# A nanobody against a KTSC domain-containing protein

Our target was a KTSC domain-containing protein from Bacteroidota, or possibly one domain of it.

Target sequence: MNFKIDNRTYEIIRATDVDRDGIGIELWDRDNQKLILEIFRHDDKKKLMFSCDKGELPLEVVERFLREFEERVGRKFQEDNWED

The site lay mostly on beta strands, taking in target Glu11, Ile13 through Asp17, Glu26, Trp28 and Gln33 through Ile36, with neighbouring loops. The binder was a nanobody that met this surface with its CDR3 loop and framework.

Starting nanobody: QVKLQESGGGLVQPGESLTLSCAVSVRGSISLDLGWYRQAPGKQREMVASISSDGGTIYLDSVKGRFTVSRDNTKNTVKLQMNSLKPEDTAIYYCNARSTSGLDADRYWGQGTQVTVSS

This is the structural model for those sequences.
Amino acid sequence: MNFKIDNRTYEIIRATDVDRDGIGIELWDRDNQKLILEIFRHDDKKKLMFSCDKGELPLEVVERFLREFEERVGRKFQEDNWED
Amino acid sequence: QVKLQESGGGLVQPGESLTLSCAVSVRGSISLDLGWYRQAPGKQREMVASISSDGGTIYLDSVKGRFTVSRDNTKNTVKLQMNSLKPEDTAIYYCNARSTSGLDADRYWGQGTQVTVSS
């Protein structure tokens, strides 16, 4: 999902990795192809963790990122059935 | 549903080459765009190269002409040939898969492999 605010293009995507049991949502700077924010839902640890790059973002970008987290990932912890 | 395992990182001198490899493990017949990202200490993770399921490639401007991404769908691998390495290329390199079909995630990351270019 791509959107533009103040002449900057952002992308919000759902992502997972091999090291963490769960799923997250990422905010990317589309113009520079760089990761800005992440919320990761650790299903094994039952924790929600936010991480961010240093610097400032328009508040509207942050608000949209949080809405996309709620709609596309959600707070309900789940068991990961991927084995080996 | 997708697992990624990088290899091939190491310590090299400027001007040398490395080949990174990523083994892709996926259940079922799923179309994937594959790629390489990197993250230096204290910096944002950034795209380095991507290769679509049909073979189209995109590169970070600073690596064009030096790095080449390729994939082997029979072996389920993606590789990054890194030539003319510079100290600025020092980073952890992550394999990445992006699904074009409706999986539970849009993107999958590997564990990363360290590339260090000393001076």

Every structure here was computed, and every verdict on binding is a prediction drawn from the modelled interface, not a measurement. Residues are numbered sequentially along each chain, without an antibody scheme. Each candidate was compared with the parent sequence, meaning the best design up to that point.

## The CDR loops and the edges of the site

We began with tryptophan in place of Asp104, in CDR3, and predicted affinity was about unchanged. The aspartate's backbone had hydrogen-bonded to target Arg14, whereas the tryptophan lay against target Met1 and Arg72. Binder Arg107 gained a salt bridge, but binder Ala105 and Asp106 lost contacts, so gains and losses may have cancelled.

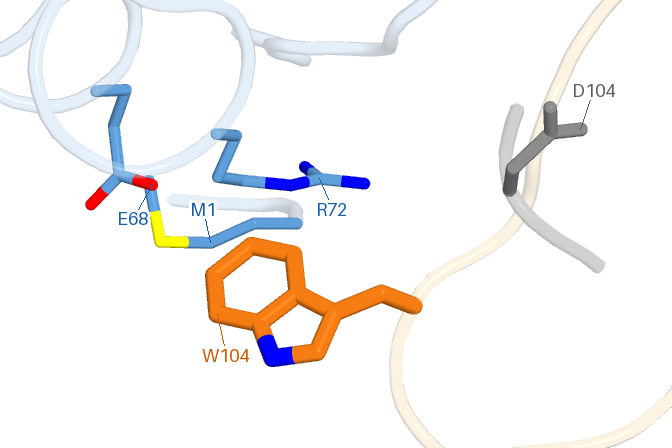
Tryptophan in place of Asp104 near target Met1, Glu68 and Arg72, with the old binder laid onto the new pose; old side chains are gray, new ones orange and target residues blue. Dashes in these pictures mark polar contacts in a single prediction; the description keeps to bonds found in a majority of the models.

Tyrosine in place of Arg98, also in CDR3, came out level in the prediction. The arginine had formed a salt bridge with target Glu11 while sitting near the like charge of target Arg30. Tyrosine only grazed Glu11 and Ile13, perhaps giving up an attraction and a repulsion together.

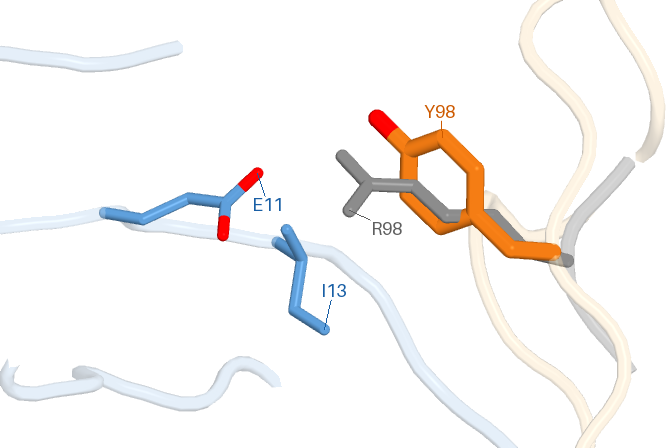
Tyrosine in place of Arg98, beside target Glu11 and Ile13.

Over in CDR1, lysine in place of Arg27 left the modelled interaction much as it was. The arginine had rested on target Trp82 and the lysine found no lasting partner, suggesting that this contact counted for little.

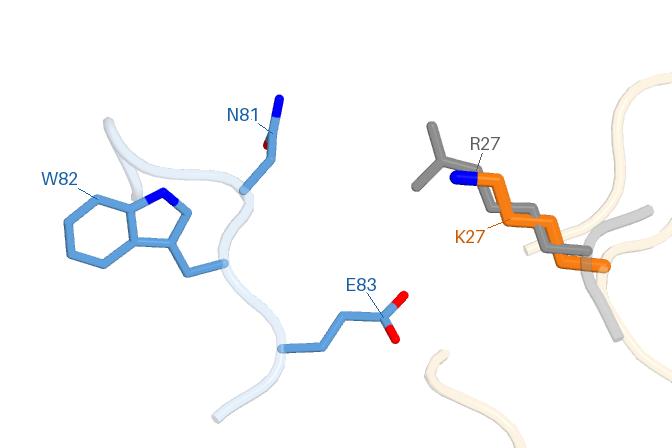
Lysine in place of Arg27, with target Asn81, Trp82 and Glu83.

With glycine in place of Asp106, in CDR3, predicted affinity decreased. The aspartate had held target Arg14 through packing, hydrogen bonds and a salt bridge. Glycine lacks a side chain and may have loosened the loop, but the model settled on no reliable pose, so that explanation is tentative.

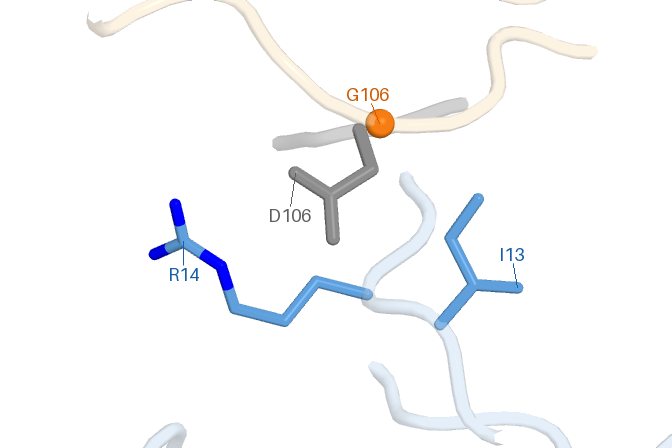
Glycine in place of Asp106, with target Ile13 and Arg14.

Proline in place of Arg27 made no real difference to the prediction. Both position 27 and binder Lys3 lost touch with target Trp82, and binder Arg107 lost its salt bridge to target Glu26. The starting design remained the parent sequence.

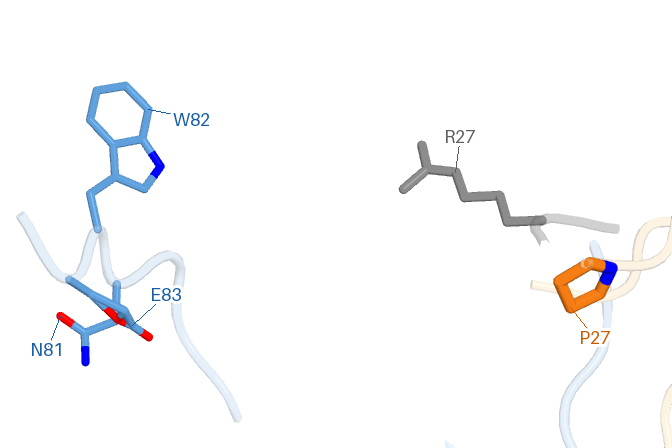
Proline in place of Arg27, with target Asn81, Trp82 and Glu83.

Asparagine in place of Arg107, in CDR3, came out ahead in the prediction and became the parent sequence. Like the arginine, it packed on target Ile13 and Ala15 and paired its backbone with Arg14 and Thr16. It gave up target Trp28 and exchanged the Glu26 salt bridge for a hydrogen bond. A neutral polar group may have suited a spot that also lay near the positive target Arg30.

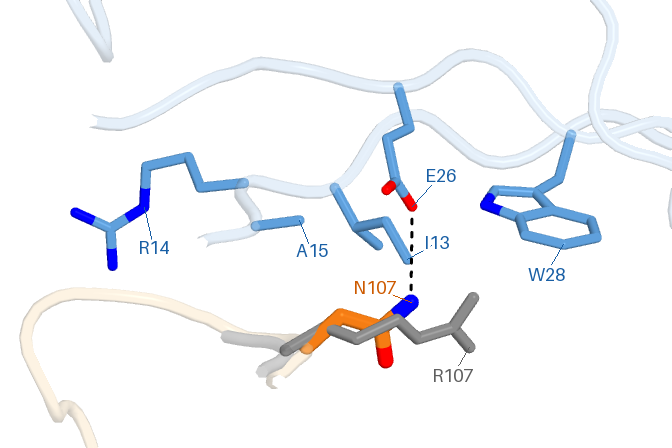
Asparagine in place of Arg107, among target Ile13, Arg14, Ala15, Glu26 and Trp28.

On this new parent sequence, lysine in place of Arg27 left predicted affinity about the same. By now neither side chain kept a stable hold on the target.

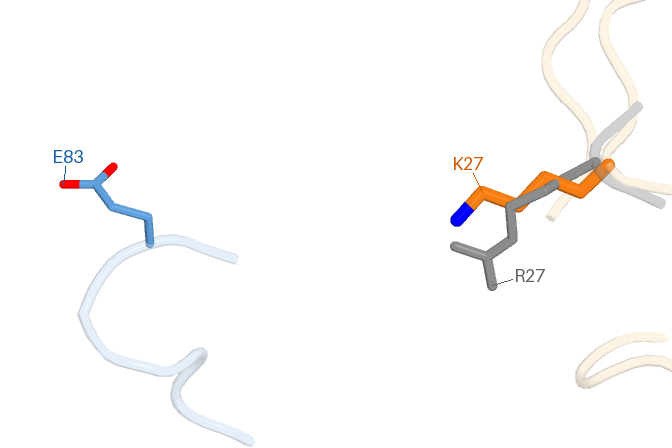
Lysine in place of Arg27, with target Glu83.

## CDR3 along the strand from Ile13 to Thr16

A candidate with tryptophan in place of Ala105 was about as likely to bind as the parent sequence, by the model. The alanine had touched target Ala15, while the larger ring reached Met1. Binder Arg98 picked up target Ile13, but binder Asp104 and Asp106 lost backbone hydrogen bonds to Arg14, so the bulk seemed merely to redistribute contacts.

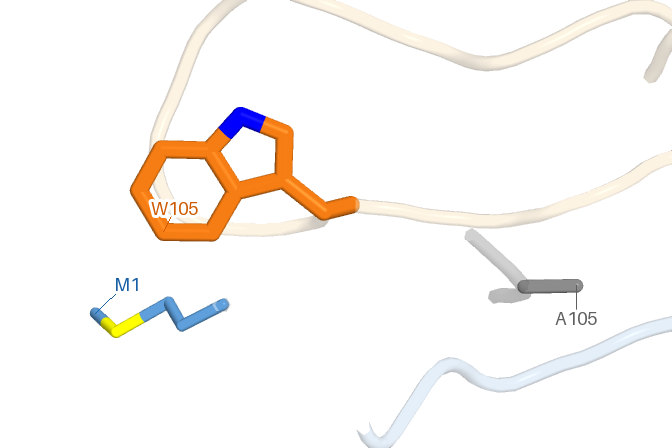
Tryptophan in place of Ala105 near target Met1, with the old binder laid onto the new pose.

Alanine in place of Tyr108 was expected neither to enhance nor to reduce affinity. The tyrosine had packed against target Thr16, which the alanine scarcely reached, and binder residues 104 to 106 shed some contacts. The ring was apparently dispensable.

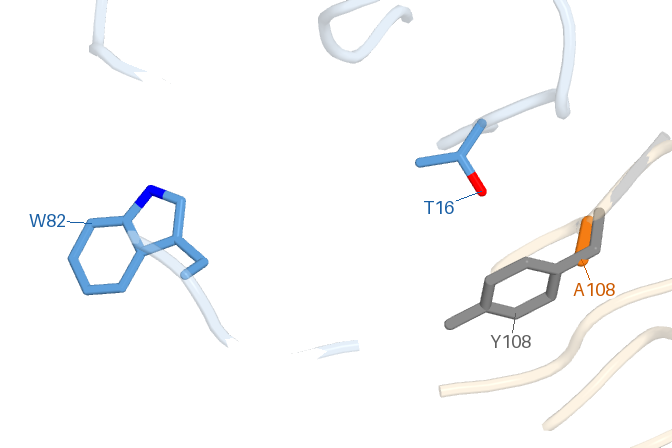
Alanine in place of Tyr108, with target Thr16 and Trp82.

Glutamine in place of Tyr108 also drew level in the prediction. It only brushed target Thr16, and the same neighbouring contacts fell away. Neither swap was kept.

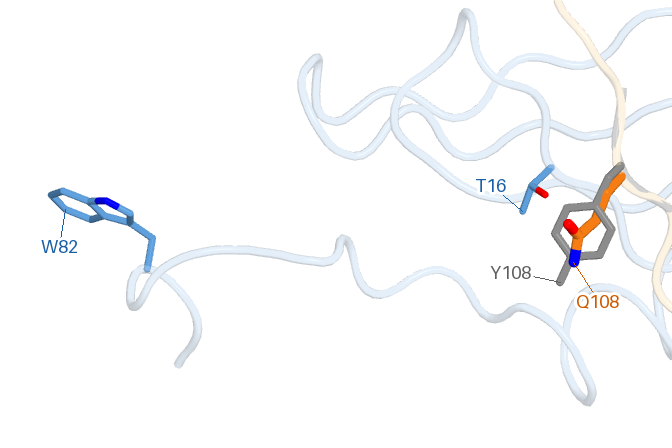
Glutamine in place of Tyr108, with target Thr16 and Trp82.

With arginine in place of Ser101, the modelled interaction got stronger, and the swap was carried forward. Neither residue made a persistent target contact. Binder Arg98 gained packing on target Ile13 while binder residues 104 to 106 lost contacts, which does not explain the result. Extra positive charge might have suited this acidic target, but that is conjecture.

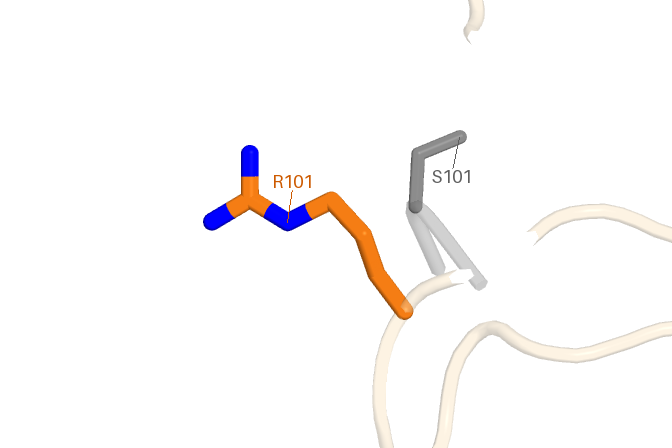
Arginine in place of Ser101, with the old binder laid onto the new pose and no target residue close enough to draw.

Leucine in place of Arg98 came out far behind in the prediction. The arginine had bridged to target Glu11 and packed on Ile13; leucine held neither, although binder Tyr108 regained packing on Thr16. Since tyrosine had been tolerated on an earlier parent sequence, the lost charge alone may not be the reason. Leucine may simply have been too short to reach the strand.

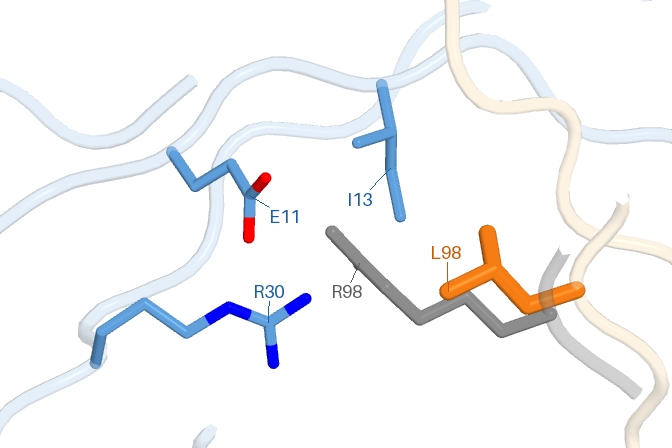
Leucine in place of Arg98, with target Glu11, Ile13 and Arg30.

For leucine in place of Asp106, predicted affinity increased, giving us a new parent sequence. The aspartate had packed against target Arg14 and formed a salt bridge with it. Leucine packed on both Arg14 and Ala15, while binder Asp104 took over the salt bridge. Taken with the glycine result, this suggested that position 106 benefited from a side chain covering the strand, with no need for a charge.

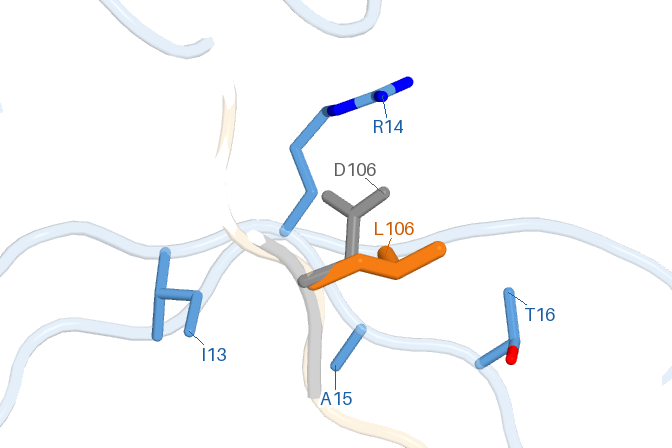
Leucine in place of Asp106, along target Ile13, Arg14, Ala15 and Thr16.

## CDR3 near Glu26, Trp28 and Thr16

Isoleucine in place of Asn107 made the modelled interaction much weaker. It preserved the packing on target Ile13 and Ala15 and the backbone pairing, but could not replace the hydrogen bond to Glu26. A purely hydrocarbon side chain probably left nearby charged groups without a partner.

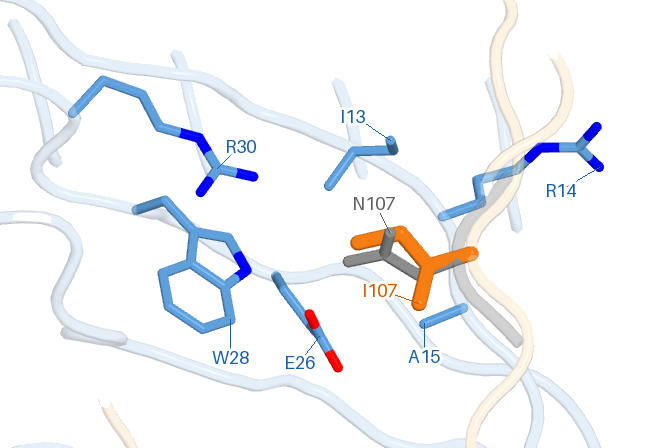
Isoleucine in place of Asn107, among target Ile13, Arg14, Ala15, Glu26, Trp28 and Arg30.

The candidate with tyrosine in place of Asn107 was more likely to bind, by the model, and became the parent sequence. It too lost the Glu26 bond, so that particular bond was not essential. It kept the strand contacts, added packing on target Trp28 and hydrogen-bonded to target Arg30. A ring with a polar tip seemed to satisfy both the hydrophobic surface and its charged rim.

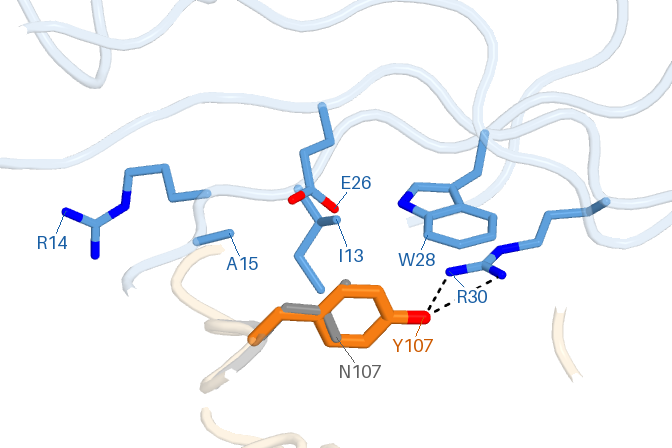
Tyrosine in place of Asn107, among target Ile13, Arg14, Ala15, Glu26, Trp28 and Arg30.

Phenylalanine in place of Tyr108 left predicted affinity essentially unchanged and was not kept. Both rings made only glancing contact with target Thr16, so the hydroxyl appeared to contribute little.

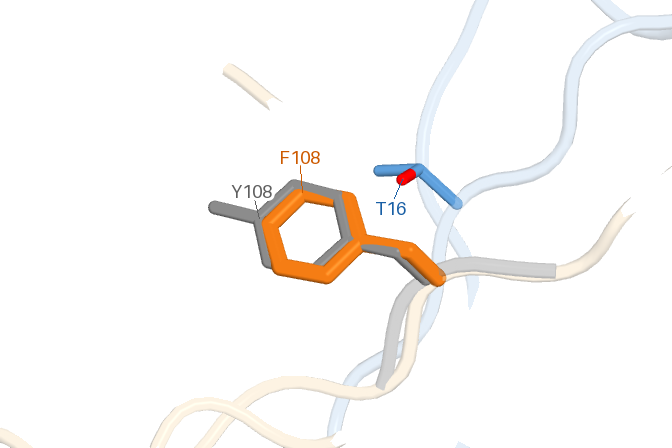
Phenylalanine in place of Tyr108, beside target Thr16.

## The whole interface

The best design carried arginine in place of Ser101, leucine in place of Asp106 and tyrosine in place of the original Arg107. It came out far ahead of the start in the prediction, with a confidently modelled interface.

Final nanobody: QVKLQESGGGLVQPGESLTLSCAVSVRGSISLDLGWYRQAPGKQREMVASISSDGGTIYLDSVKGRFTVSRDNTKNTVKLQMNSLKPEDTAIYYCNARSTRGLDALYYWGQGTQVTVSS

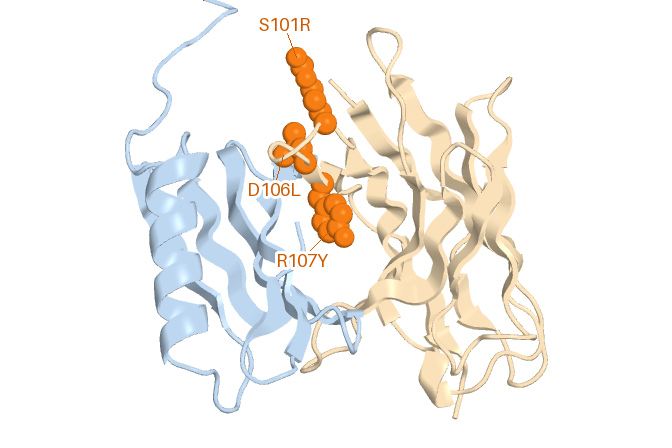
The final complex, with the target pale blue, the binder pale orange and the side chains that differ from the start as orange spheres.

So what did this target want? The predictions favored a binder that paired along its strand, with the backbones of binder Tyr107 and Trp109 bonding to target Arg14, Thr16 and Val18. The framework, never varied, supplied further contacts: binder Tyr37 and Trp109 lay on target Trp28, and binder Gln44, Arg45 and Met47 met target Gln33 through Leu35.

Among the binder's side chains, the predictions favored an aromatic with a polar tip at 107, leucine covering target Arg14 and Ala15 at 106, and a residue at 98 long enough to reach target Glu11, such as arginine. They also favored arginine at 101, for reasons that stayed unclear. The swaps tried at 27, 104, 105 and 108 mattered little. The choices to avoid, by the model, were glycine at 106, leucine at 98 and a purely aliphatic side chain such as isoleucine at 107.